Q: The target is an F-box associated domain-containing protein from Triticeae: PRFDDQSTCYDRSWHAAYSFAYLPTSGLYKVVHVPCHLDRSVYDRVHVITLGEKSWRGVPAGSGARCSLGDNVVSVDGVTYWTTPEADKVMSFDLEHGRFTSIRSLPSVVLSSSKNGGSWHLGDVHGRLAIVFTQLSSAMERTEVWVMQGRTVGQIRWSC

The starting minibinder is: PSAEEIKEAFEELFEGGSEEASRLFDAFMRFVRRRMEAEGIEEFSEEELSRMLEFLLELIESLEEEEQ

All structures and outcomes here are computed predictions, untested by experiment.

What does the binder substitution pair F31V/R34N do?

A: In helix 2, F31 rests against the target's F20, A21, Y22 and Y29, and R34 against its D124. Predicted binding is reduced, and no reliable pose emerges. Valine probably cannot fill the ring's space, though the substitutions are not separated. The starting design remains the baseline.

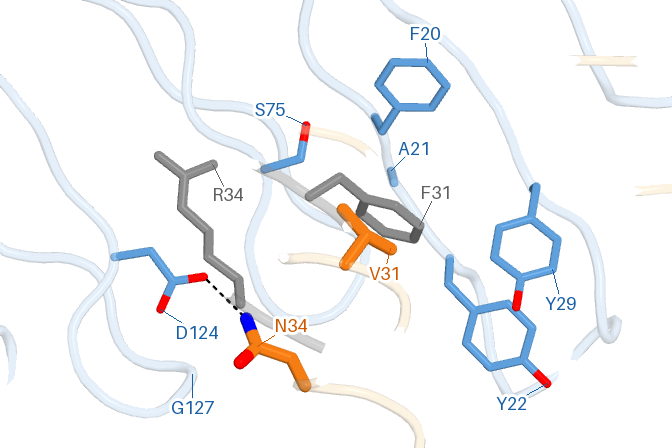
F31V/R34N near target F20, Y22, Y29 and D124, with old side chains gray, new ones orange and target residues blue. Here and below, any dashes link polar atoms that lie close in one sampled model; the text follows the consensus of the predictions, so the two can differ.

Q: What about M52L, in helix 3?

A: M52 lies against the target's Y29. The candidate is a better predicted binder and becomes the baseline. Leucine keeps that contact, and binder E20 now meets target Y18. The less flexible side chain may seat the helix more steadily.

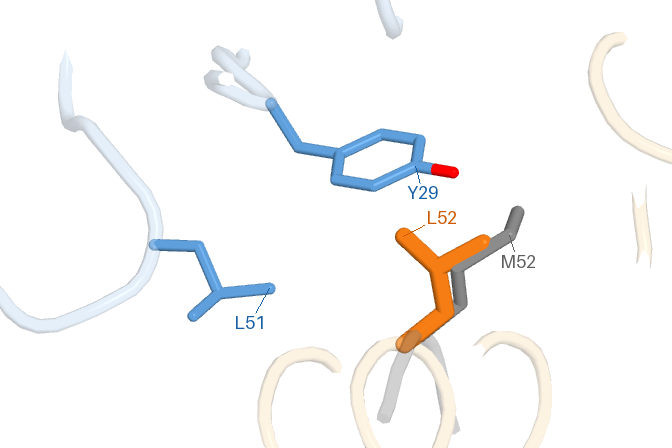
M52L beside target Y29 and L51.

Q: And E20V/R34N, both in helix 2?

A: Binder E20 lies against and hydrogen-bonds to target Y18, while R34 touches target D124. Predicted binding is essentially unchanged, so the baseline stays. The pose shifts, valine only grazes Y18, and binder R30 loses its salt bridge to target D71. A new hydrogen bond from N34 to D124 may compensate.

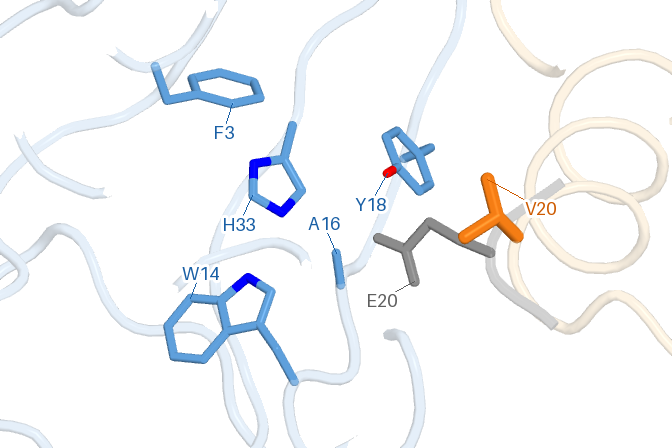
E20V near target A16, Y18 and H33.

Q: How does L24D/F55I/L56F fare?

A: L24, in helix 2, contacts target Y18 and F20. In helix 3, F55 covers target F20, V31, I49, T50 and L51, and L56 brushes F20. The candidate comes out far behind in the prediction, with no dependable placement. Burying a charge against aromatic rings and shrinking F55 are both plausible causes.

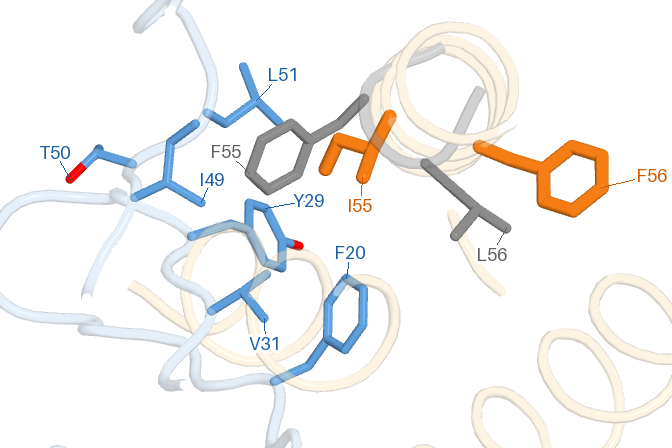
F55I/L56F laid onto the earlier design's pose, near target F20, V31 and I49.

Q: What happens with L24W alone?

A: From the leucine's position against target Y18 and F20, the modelled interface deteriorates. Tryptophan reaches both rings, but the pose moves, and binder E20 and A27 lose Y18 despite contacts gained elsewhere. The indole seems too bulky here.

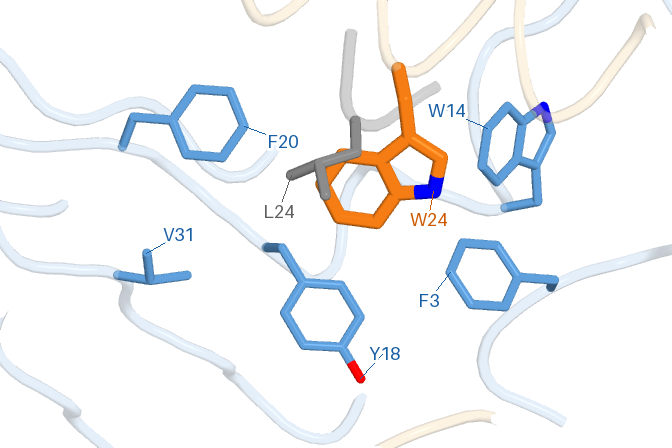
L24W beside target Y18 and F20.

Q: And E19T/F55E?

A: E19, in helix 2, has no lasting target contact, whereas F55 occupies the hydrophobic patch around target V31 and I49. This is a much poorer predicted binder, without a credible pose. A carboxylate on that greasy surface is the likelier cause.

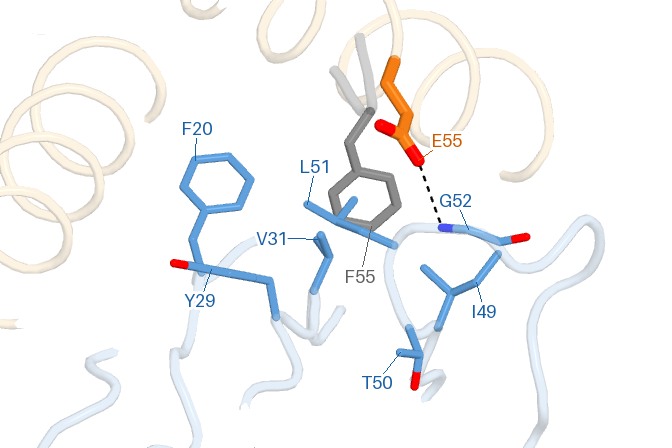
F55E among target F20, V31, I49 and L51.

Q: What does R23K/L63I change?

A: R23, in helix 2, leans on target H15 and Y18, and L63, in helix 3, skims Y18. The prediction is about level, and neither is kept. Lysine only brushes target H15 and D71, while isoleucine settles against target F3 and Y18, so loss and gain may cancel.

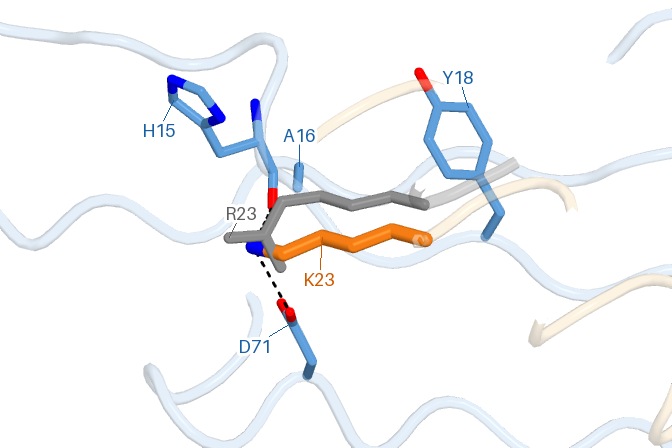
R23K near target H15, Y18 and D71.

Q: How about D26R/E67L?

A: Neither D26 in helix 2 nor E67 in helix 3 consistently touches the target. Predicted binding holds steady, as does the baseline. The replacements make no stable contact either, which probably explains why their charges matter little.

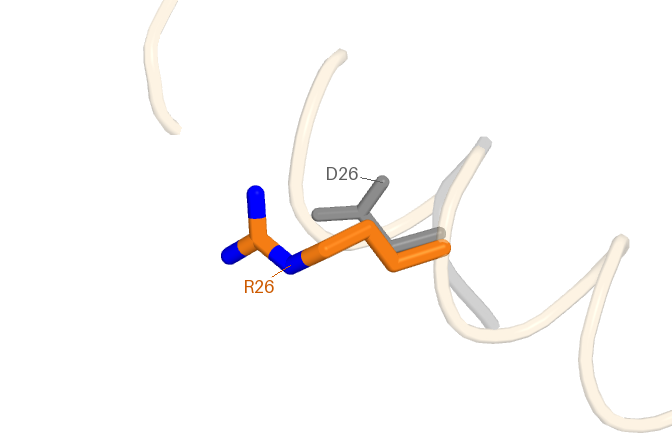
D26R, with no target residue close enough to draw.

Q: And the charge reversal E66R?

A: E66, late in helix 3, just reaches target R2. The candidate ties with the baseline and is set aside. Arginine makes only glancing contact with target P1, R2 and Y10, apparently too little to count.

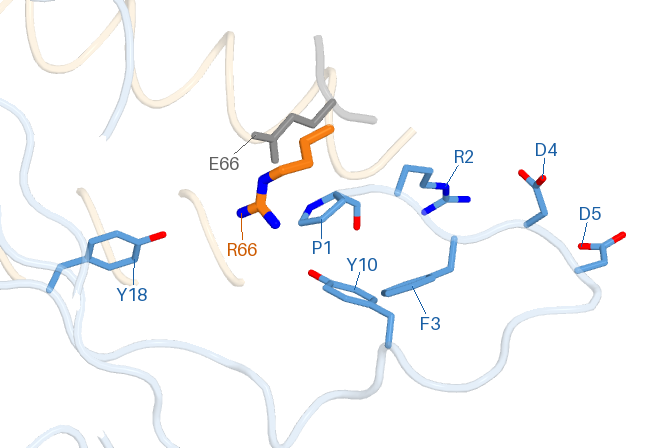
E66R near target P1, R2 and Y10.

Q: What comes of F31Y/L52A/L63E?

A: F31 spans target F20, A21, Y22 and Y29, L52 meets Y29, and L63 grazes Y18. Predicted binding is reduced. Tyrosine misses A21, alanine still touches Y29, and glutamate makes only light contacts. Binder L24 and A27 lose target F20, suggesting looser central packing despite gains around F55, but no single substitution can be blamed.

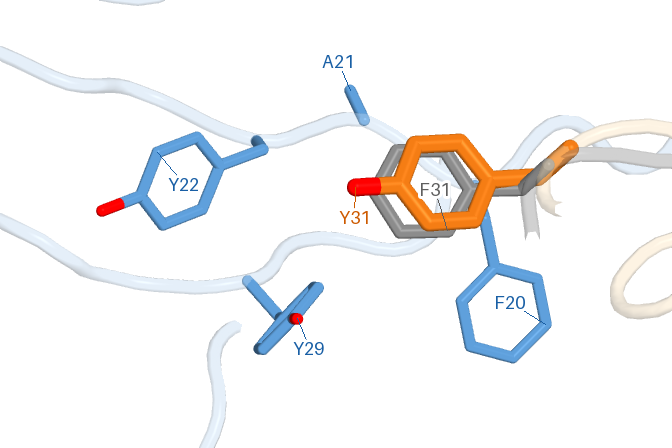
F31Y beside target F20, A21, Y22 and Y29.

Q: And E20V/L24M/F31W?

A: Along helix 2, binder E20 bonds to target Y18, L24 bridges Y18 and F20, and F31 covers F20 through Y22, plus Y29. The modelled interface deteriorates sharply. In a shifted pose, valine moves to target H15 and methionine loses F20. Tryptophan hydrogen-bonds to the F20 backbone but gives up Y22. Together they seem to spoil the helix's fit.

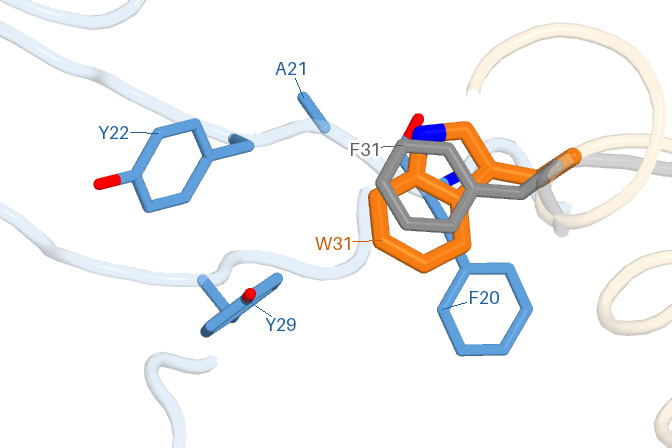
F31W beside target F20, A21, Y22 and Y29.

Q: What about S18R/F44A/R51Y?

A: Binder S18 and F44 are loop residues, the first without a regular target contact and the second brushing target Y29. R51, in helix 3, rests on target L51. The candidate falls far behind in the prediction and finds no trustworthy pose. These modest contacts do not explain that; possibly F44 supports the binder's own fold.

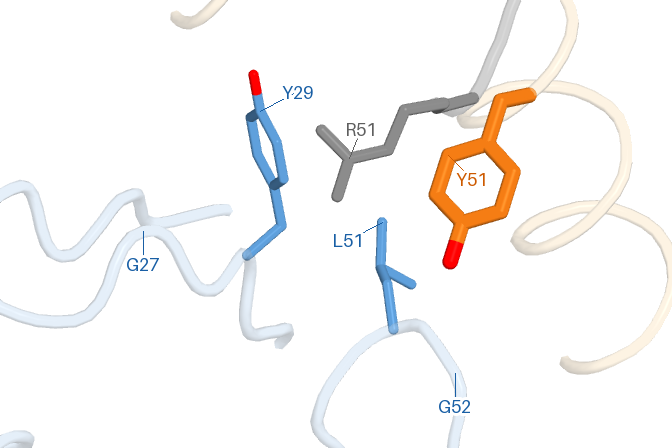
R51Y near target G27, Y29 and L51.

Q: How does S62Q/L63I/E66A do?

A: In helix 3, S62 has no steady partner, L63 skims target Y18, and E66 skims target R2. Predicted binding is improved, making this the baseline. Glutamine hydrogen-bonds to the backbone of target K54, alanine sits against target P1, and isoleucine still grazes Y18. The new contacts may secure the helix end, though credit belongs to the set.

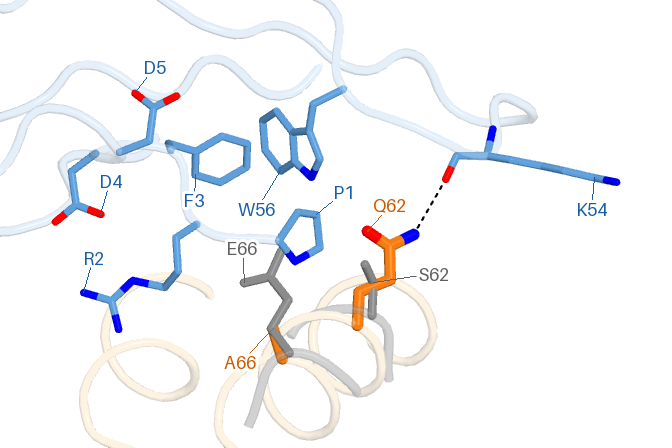
S62Q/E66A near target P1, R2, K54 and W56.

Q: And R30E/F55V?

A: R30, in helix 2, forms a salt bridge with target D71, and F55 fills the hydrophobic patch. The result is a much poorer predicted binder. Glutamate loses the bridge, and valine retains only target L51. The uncovered patch probably matters more, since E20V/R34N loses the same bridge without a net penalty.

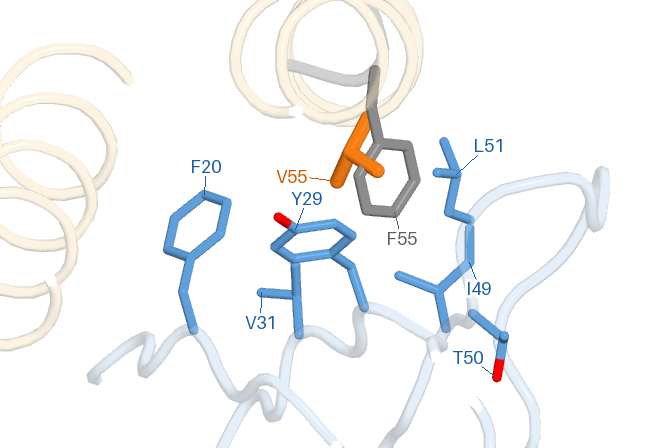
F55V near target F20, V31, I49 and L51.

Q: What does G17K/R34S do?

A: G17, in a loop, has no stable target contact. R34 now forms a salt bridge with target D124 and a hydrogen bond to the target's S75 backbone. The modelled interface improves, and both substitutions enter the baseline. Serine hydrogen-bonds to D124, while lysine finds no partner. Binder R23 replaces R30 at target D71, L59 gains target V31, and Q62 bonds to target W56, although A66 leaves P1. The smaller residue may let the helices settle, but its effect is not isolated.

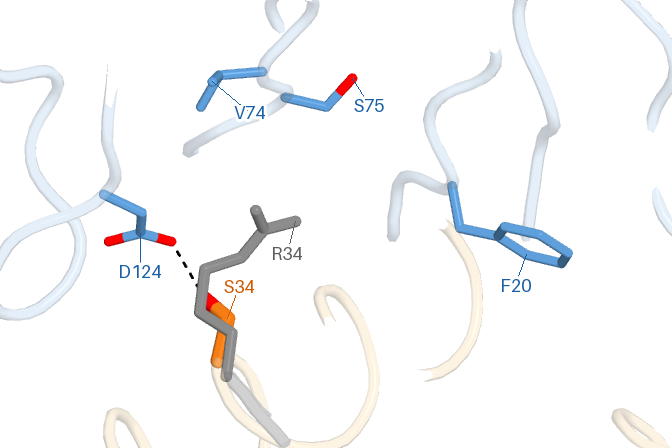
R34S near target S75 and D124.

Q: And L24V?

A: L24 still lies on target Y18 and F20. Predicted binding is about the same, so leucine stays. Valine reaches both rings, suggesting that a smaller aliphatic residue suffices. Binder E58 gains a salt bridge to target K54, while I63 loses target P1.

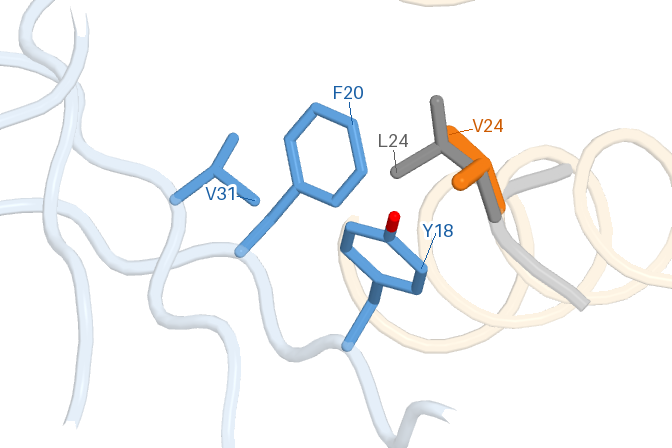
L24V beside target Y18, F20 and V31.

Q: Which design is best overall?

A: The one carrying G17K/R34S/M52L/S62Q/L63I/E66A. It is a far better predicted binder than the start, with a confidently modelled interface: PSAEEIKEAFEELFEGKSEEASRLFDAFMRFVRSRMEAEGIEEFSEEELSRLLEFLLELIEQIEEAEQ

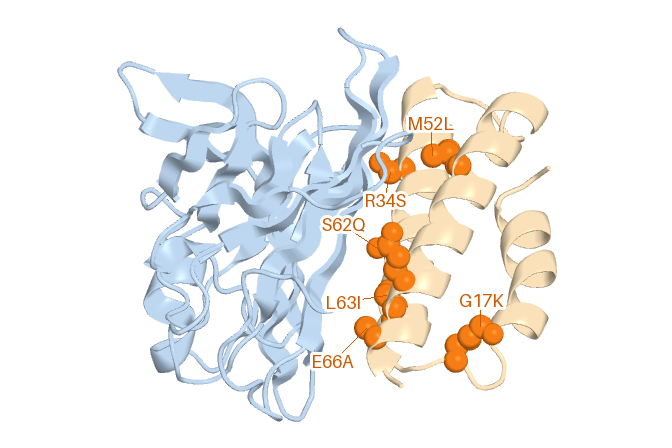
The final complex, with the target pale blue, the binder pale orange and side chains that differ from the start as orange spheres.

Q: What does this target want from a binder?

A: The predictions favor hydrophobic cover for the target's strands. Binder F31 lies over target F20, Y22 and Y29, and binder F55 over target F20, V31, I49 and L51. Every candidate replacing either phenylalanine comes out behind, though always with other substitutions present. Binder position 24 suits leucine or valine against target Y18 and F20, and position 52 favors leucine over methionine against target Y29. Binder A27, F28 and L59 complete the packing.

Around this core, the favored design uses polar side chains: binder E20 to target Y18, R23 to target D71, S34 to target D124, E37 to target H126, R35 and E48 to target Y29, and Q62 to target W56. Binder positions 26, 66 and 67 appear tolerant. The predictions argue against charge in the hydrophobic core, tryptophan at position 24, and smaller or larger replacements for F31, or smaller ones for F55.